Substitutions in a minibinder against a Methylorubrum PilZ domain protein

The binder, a 72-residue helical miniprotein, covered a surface of strands and an adjoining helix on a PilZ domain-containing protein from Methylorubrum. The strands presented leucines and valines among polar and charged residues, and the helix presented arginines.

Target sequence: MRGPEIGHAAEGHSAAPVWEPMMEGAGTTSRASAVMLPGRILLPQGEECTCRFLSSGDDDLRAVIERDVAVGSRVVCHVDGLGVVDATVNRVSSDGLRLSLQGSPNRKARLAMRLAWHRARLNGQADRRGADRVTPLDPVVEVALADGTNVSARIADLSATGAALEMAVPPPMGAPLTVGRRRAHVVRRTDAGVAIRFVLSLRPEDVTADIRL

Starting binder sequence: SITREEEIEDILEILDELHETAPIAWWVRVARFLPRRVAPEILEEVERMALDPEEFLREFKRELREELRRRR

Here is the predicted structure of the unmutated complex.
């Protein structure tokens, strides 16, 4: 009887997902924010495969595997660091199988939170690697606040992912603002103002002392 | 990251849903697939003892629930 495969997870495990930071300049692509996690998939005919899974959003999951399955087929995945996923194949291509998540809203919400956790960790790694900081030669910048008010602020330091701004009336935590031409949000209040994170990271080649935001 | 208990809870939810909505061949495959990393010893024991798919599923879910209790 072909019994179950005794695949013990030999390597310890909480597998930290394997990925590399992707630091791209401002633009439409957010490859740096794509989560990649290893795992296994059970295909409709019963084949079990090891593969990687990519996610670019809350419900967007793609199994990186090339297989000839019908759109609408059910699959089940066990994704390291994310857990178990019941899904339907909504697109088949050479890039893999795009999956529509199945299951209760509560389970989908848990999966989304786990994906958000992995994205935040990936962004934290990118932030540390983009931590080369400069002090602009011209540090004065115009800031548009959420209420439409424009104020001047001083850039105390700047990296590809964020900046420390000195300003008289700091906006609250989480507030959106536009720093020069760059959209950002407040991630921390400081004694002299705020620390902000850019919605889209700056290109590394632009982060020099002569930068103008 | 996800804990083993969270994975077992998710497995139990998926098995309950598939038992109601999927052909028997599919949920049996899923029940053998999902726990391989999380609870392989439970899977092996229940597979050896159960003689039909419904007993397999019932006993497997029972053992997973007991594993959750022992972890508390």
């Amino acid at each position: 009887m072909r019994g179950p495969e005794i695949g013990h997870a030999a390597e310890g495990h909480s597998a930290a997902p394997v990925w590399e930071p992707m630091m791209e300049g401002a633009g439409t692509t957010s490859r740096a924010s794509a989560v990649m996690l290893p795992g296994r998939i059970l295909l409709p005919q019963g084949e079990e495969c090891t593969c990687r899974f990519l996610s670019s959003g809350d419900d967007d999951l793609r199994a990186v595997i090339e297989r000839d399955v019908a759109v609408g087929s059910r699959v089940v995945c066990h994704v390291d660091g994310l857990g178990v996923v019941d899904a339907t194949v909504n697109r088949v291509s050479s890039d893999g199988l795009r999956l529509s998540l199945q299951g209760s809203p509560n389970r989908k919400a848990r999966l989304a939170m786990r994906l958000a956790w992995h994205r935040a960790r990936l962004n934290g790694q990118a932030d540390r690697r983009g931590a080369d900081r400069v002090t602009p030669l011209d540090p004065v910048v115009e800031v548009a606040l959420a209420d439409g008010t424009n104020v001047s602020a001083r850039i105390a330091d700047l990296s590809a992912t964020g900046a420390a701004l000195e300003m008289a009336v700091p906006p609250p935590m989480g507030a959106p603002l536009t720093v020069g031409r760059r959209r950002a949000h407040v991630v921390r209040r400081t004694d002299a103002g705020v620390a902000i994170r850019f919605v889209l990271s700056l290109r590394p080649e632009d982060v020099t002392a002569d930068i103008r935001l | 990251s996800i804990t083993r208990e969270e994975e077992i809870e998710d497995i139990l939810e998926i098995l309950d849903e598939l038992h109601e909505t999927a052909p028997i061949a599919w949920w049996v495959r899923v029940a053998r697939f999902l726990p391989r990393r999380v609870a392989p010893e439970i899977l092996e024991e229940v597979e050896r003892m159960a003689l039909d798919p419904e007993e397999f599923l019932r006993e497997f879910k029972r053992e997973l629930r007991e594993e959750l209790r022992r972890r508390r």

All structures and binding changes described here were computed, and none was measured in the lab.

Trial 1. The binder was changed from I to M at position 14 and from W to F at position 26. I14, in helix 1, had touched target V84 and R107, while W26, in helix 2, had rested on target L42, L43, P44, R74 and V75. What the pair did was reduce predicted binding, and it was dropped. M14 added target V85 and D86, but F26 reached only target R74 and V76. The smaller ring may have been responsible, though the substitutions were not separated.

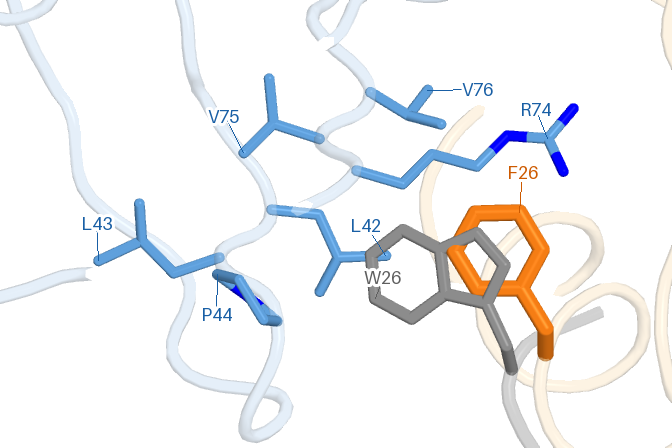
W to F at binder position 26 (old side chain gray, new one orange), with target L42, P44, R74 and V76 in blue. Dashes in these pictures mark polar contacts in a single prediction; the text counts only contacts that most of the models share.

Trial 2. The substitutions were I to P at position 2 and L to E at position 18. I2, in the opening loop, had lain against target G81 and R114; L18, in helix 1, had grazed target R74 and D86. Our model estimated that the pair boosted binding, and both were carried forward. P2 kept the old contacts and added target L82, whereas E18 found no lasting partner. Binder T21 and W27 engaged target R74, although binder E17 lost its salt bridge to target R107. Proline may have helped by stiffening the loop, but it was not tested alone.

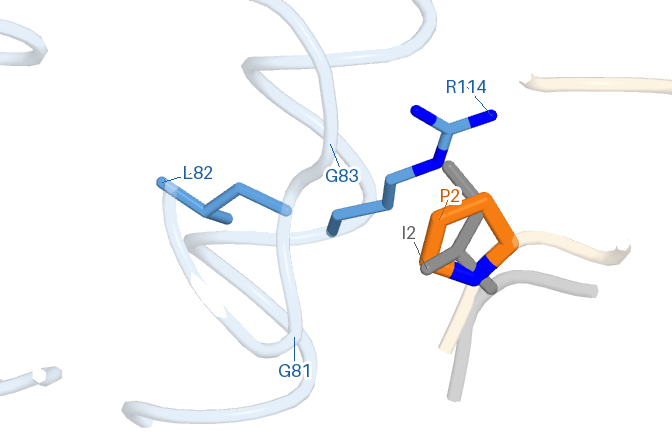
I to P at binder position 2, with target G81, L82 and R114.

Trial 3. R to A at position 29 shortened a helix 2 residue that had only brushed target L42, P44 and G46. The substitution was roughly binding-neutral in the prediction and was not kept. A29 still skimmed target L42, and the arginine had apparently contributed little in this setting.

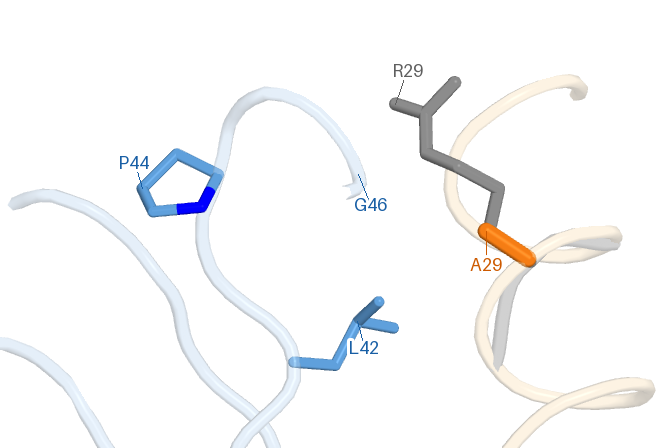
R to A at binder position 29, with target L42, P44 and G46.

Trial 4. S to N at position 1 was paired with D to Y at position 10. S1 had lightly touched target G81; D10, in helix 1, had leaned on target R107 and formed salt bridges with R110 and R114. The computed verdict was a worse binder, so neither was retained. N1 hydrogen-bonded to the backbone of target G81, and Y10 lay against target R107 and R110. Tyrosine carries no charge, and the lost salt bridges probably outweighed these contacts.

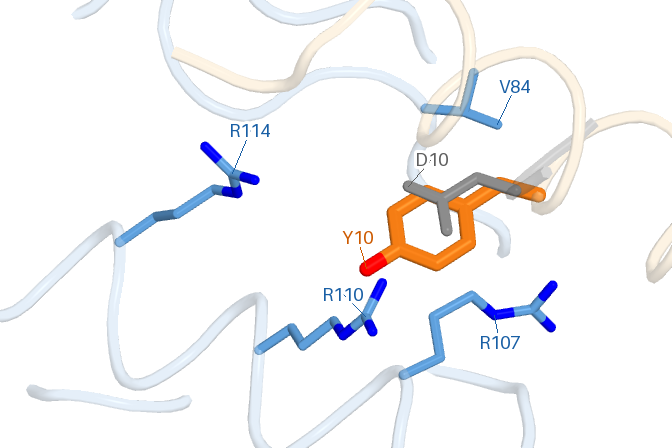
D to Y at binder position 10, with target R107, R110 and R114.

Trial 5. E to R at position 7 came with R to V at position 29. E7, in helix 1, had hydrogen-bonded to target H78, while R29 had sat loosely by target L42, P44 and G46. The effect was to cut predicted binding sharply, and the pair was discarded. The binder could not be placed reliably, leaving no contacts from which to assign blame.

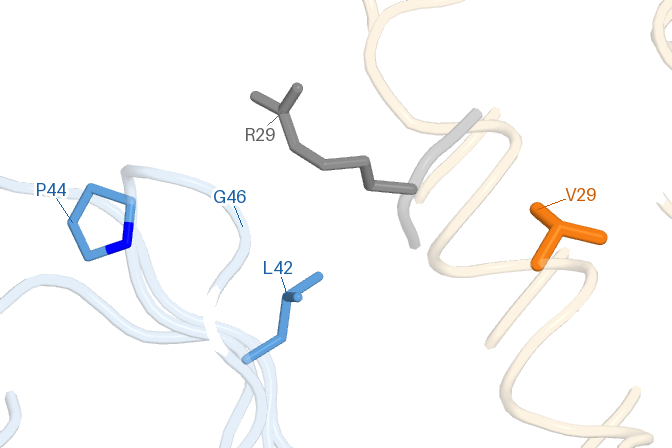
R to V at binder position 29, overlaid on the earlier pose, with target L42, P44 and G46.

Trial 6. E to R at position 7 was made alone, again replacing the partner of target H78. Our model estimated that this greatly diminished binding, so E7 stayed. No dependable binding geometry emerged. This substitution was enough to account for the preceding result, plausibly because it traded a hydrogen-bond acceptor for a long positive side chain facing an arginine-rich target.

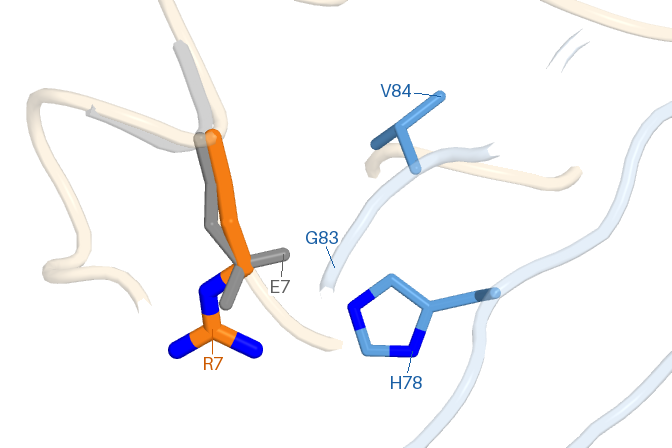
E to R at binder position 7, overlaid on the earlier pose, with target H78, G83 and V84.

Trial 7. F to I at position 33 replaced a helix 2 ring nestled among target R40, I41, L42, E48, V76 and C77. It was a large loss for predicted binding and was rejected. The binder's placement became uncertain. Isoleucine is also hydrophobic, but its short, branched shape presumably could not fill the space occupied by the flat ring.

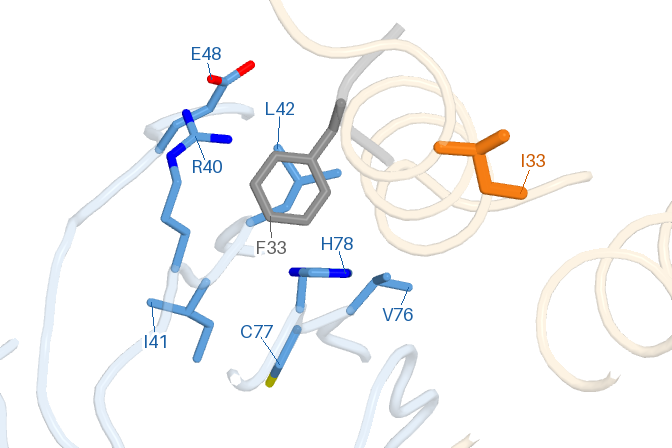
F to I at binder position 33, overlaid on the earlier pose, with target R40, L42, E48 and V76.

Trial 8. W to H at position 26 altered the residue spanning target L42 to P44 and R74 to V76. The prediction marked the variant as a worse binder, and W26 remained. H26 held no stable contact, and binder W27 lost its hold on target R74. Histidine was probably too small and polar for this patch.

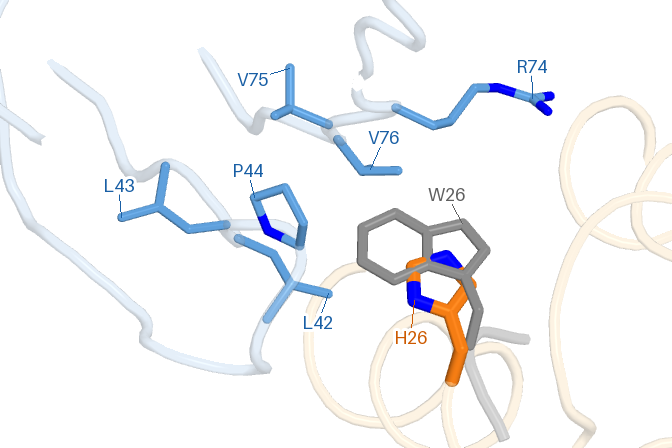
W to H at binder position 26, with target L42, P44, R74 and V76.

Trial 9. D to Y at position 10 was made alone, replacing the acid that had paired with target R110 and R114. What it did was lower modelled binding, and it was set aside. Y10 touched only target R107, while binder E13 lost its bridge to target R110 and binder I14 left target V84. This supported the idea that the target's arginines favored a negative charge here.

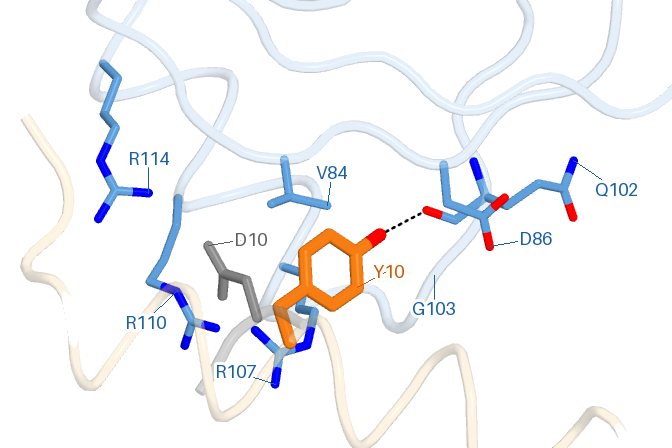
D to Y at binder position 10, with target V84, R107, R110 and R114.

Trial 10. E to L at position 18 restored the starting residue, alongside W to V at position 27. E18 had lacked a regular partner, and W27, in helix 2, had pressed against target R74. Our model estimated that the pair improved binding, making this the best design so far. L18 grazed target R74 and D86, and V27 made no persistent contact. Elsewhere, binder I11 met target V84 and binder E17 regained its bridge to target R107. The benefit may have come indirectly from a better-seated helix 1, and neither substitution could be credited alone.

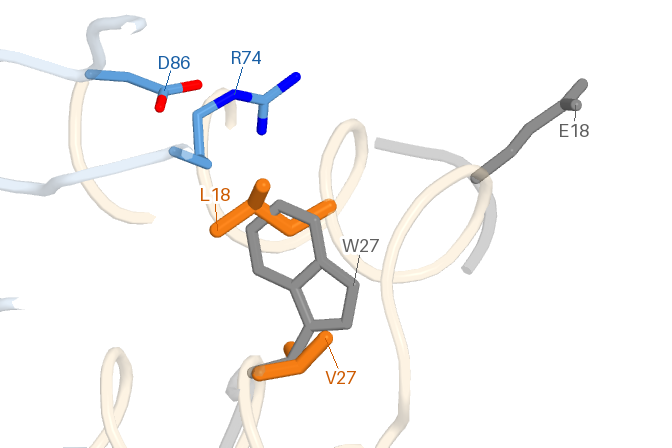
E to L at binder position 18 and W to V at position 27, with the old binder overlaid on the new pose beside target R74 and D86.

Trial 11. D to N at position 10 was combined with R to K at position 36. D10 had touched target V84 and R107 and bridged to R110; R36, in helix 2, had bridged to target E48 while lying near the like-charged target R40. The pair was a heavy loss for computed binding and was dropped. The binder shifted, leaving N10 only grazing target E48 and K36 without a firm partner, and binder P2 and E6 both lost target R114. Removing the acid fitted the earlier results at position 10, but the lysine could also have contributed.

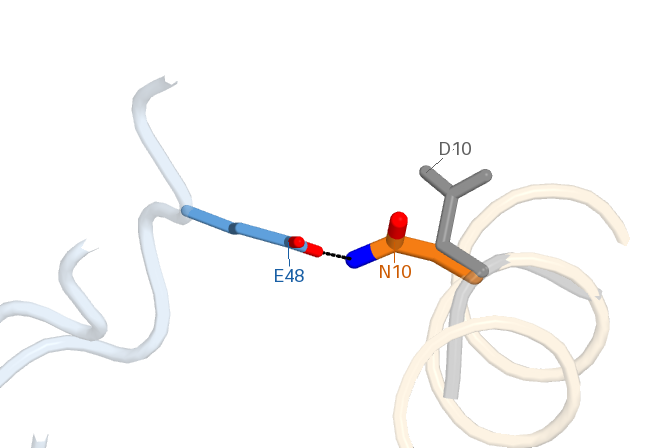
D to N at binder position 10, with the old binder overlaid on the new pose beside target E48.

Trial 12. The substitutions were E to W at position 6 and R to W at position 37. E6, in helix 1, had formed a salt bridge with target R114, and R37, in helix 2, with target D80, close to target R40. The variant was predicted to be a worse binder and was not kept. The binder moved, with W6 against target L82, G83, R114 and R203 and W37 against target R40, while binder P2 lost its contacts. The added bulk apparently did not repay the disrupted charge pairs and loop packing.

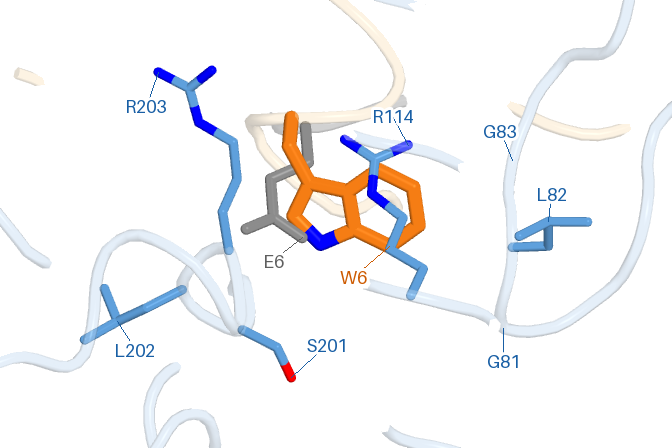
E to W at binder position 6, with the old binder overlaid on the new pose beside target L82, R114 and R203.

Trial 13. E to Q at position 17 accompanied V to L at position 30. E17, in helix 1, had bridged to target R107 near the like-charged target D86; V30, in helix 2, had sat on target V76. Their joint effect was to reduce predicted binding greatly, and both were discarded. Q17 hydrogen-bonded to target R74, L30 added target L42, and binder W26 left target V75 while gaining hydrogen bonds to the target backbone. The lost bridge or crowding near W26 may have mattered, but the contacts did not explain so large a drop.

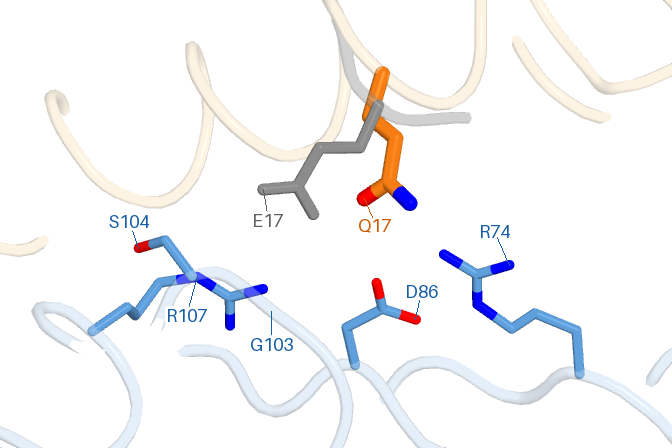
E to Q at binder position 17, with target R74, D86 and R107.

Trial 14. W to F at position 26 was paired with R to S at position 71. W26 had covered target L42 to P44, R74 and V75, whereas R71, in helix 4, had no consistent contact. Our model estimated that the pair diminished binding, so the best design so far stood. F26 only skimmed target L42, R74 and V76, and S71 stayed unengaged. As with histidine, the smaller ring was the likely cause.

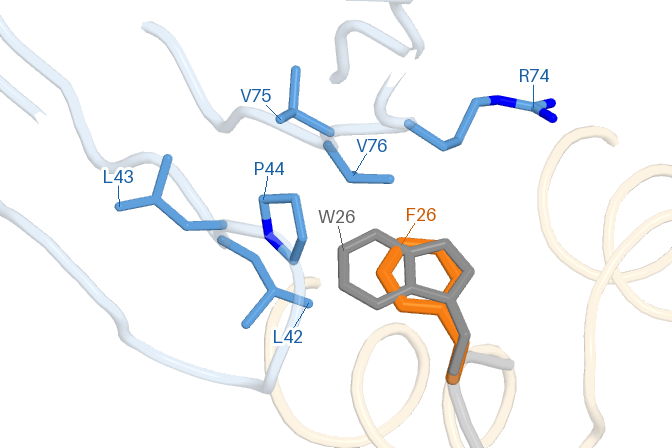
W to F at binder position 26, with target L42, P44, R74 and V76.

Trial 15. P to Y at position 2 changed the loop residue resting on target L82 and R114. This was a large loss for expected binding, and P2 was retained. No trustworthy arrangement of the complex was found. Since both isoleucine and proline had been accommodated, tyrosine may have been too bulky.

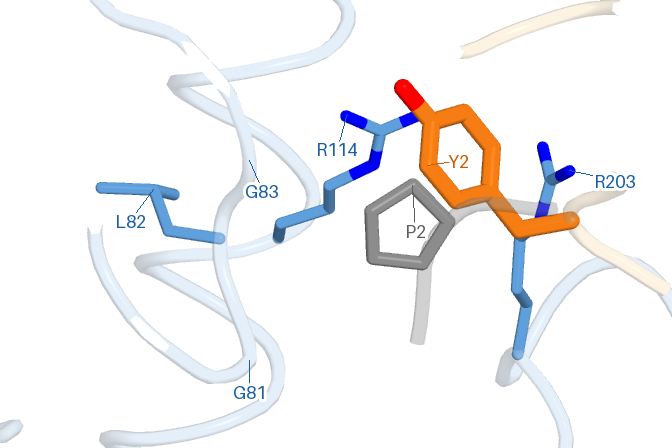
P to Y at binder position 2, overlaid on the earlier pose, with target G81, L82 and R114.

Trial 16. F to M at position 33 replaced the ring lying among target R40 to L42, E48, V76 and C77. The computed verdict was a far worse binder, and F33 stayed. The model could not settle on a placement. With flexible methionine faring like branched isoleucine, the site seemed to need aromatic shape as well as hydrophobicity.

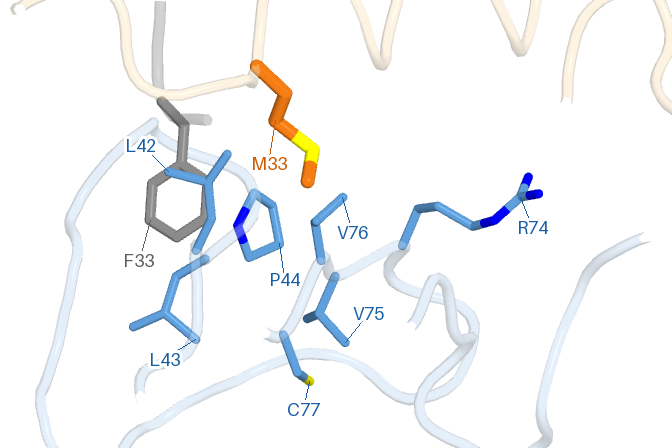
F to M at binder position 33, with target L42, V76 and C77.

Trial 17. R to A at position 29 was tried again, now in a design where R29 lay against target G46. What it did was boost predicted binding, and it was kept. A29 only brushed target L42, but the backbone of binder F33 gained a hydrogen bond to target R40. A small, helix-favoring residue may have let helix 2 settle better. The same substitution had been about neutral before positions 18 and 27 changed, so any such benefit seemed to depend on context.

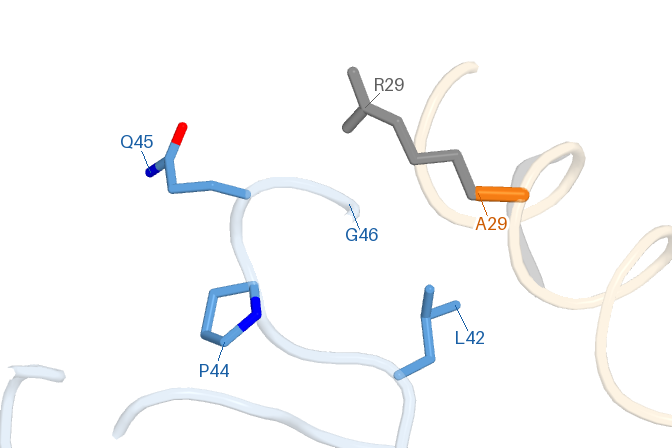
R to A at binder position 29, with target L42, P44, Q45 and G46.

The best design overall came from trial 17. It differed from the start by I to P at position 2, W to V at position 27 and R to A at position 29. Its predicted binding was far better, and its interface was modelled with confidence.

Final binder sequence: SPTREEEIEDILEILDELHETAPIAWVVAVARFLPRRVAPEILEEVERMALDPEEFLREFKRELREELRRRR

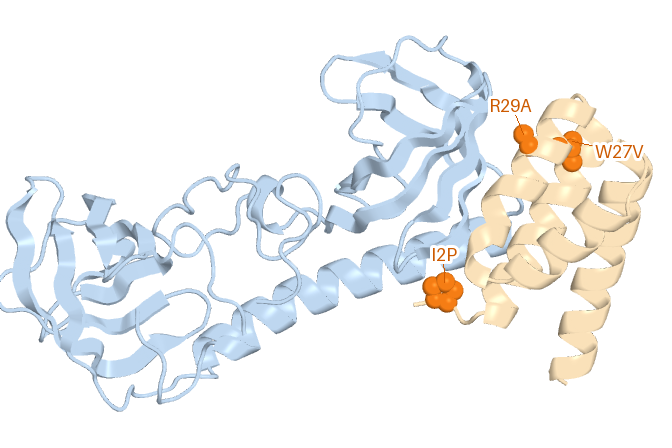
The final complex, with the target pale blue, the binder pale orange and the side chains that differ from the start as orange spheres.

The predictions favored a binder with aromatic anchors on the target's strands: tryptophan at position 26 and phenylalanine at position 33, with binder V30 and L34 alongside on target V76. On helix 1 they favored acids, most clearly E7 for target H78 and D10 for target R110 and R114, while binder E6, E13 and E17 also paired with the arginines of the target's helix. Compact residues suited positions 2, 27 and 29, although proline and valine were introduced only in paired substitutions and alanine helped in only one setting. The changes to avoid, by these predictions, were shrinking the ring at position 26, removing it at position 33, reversing or removing the negative charges on helix 1 that face the target, and placing a bulky aromatic at position 2.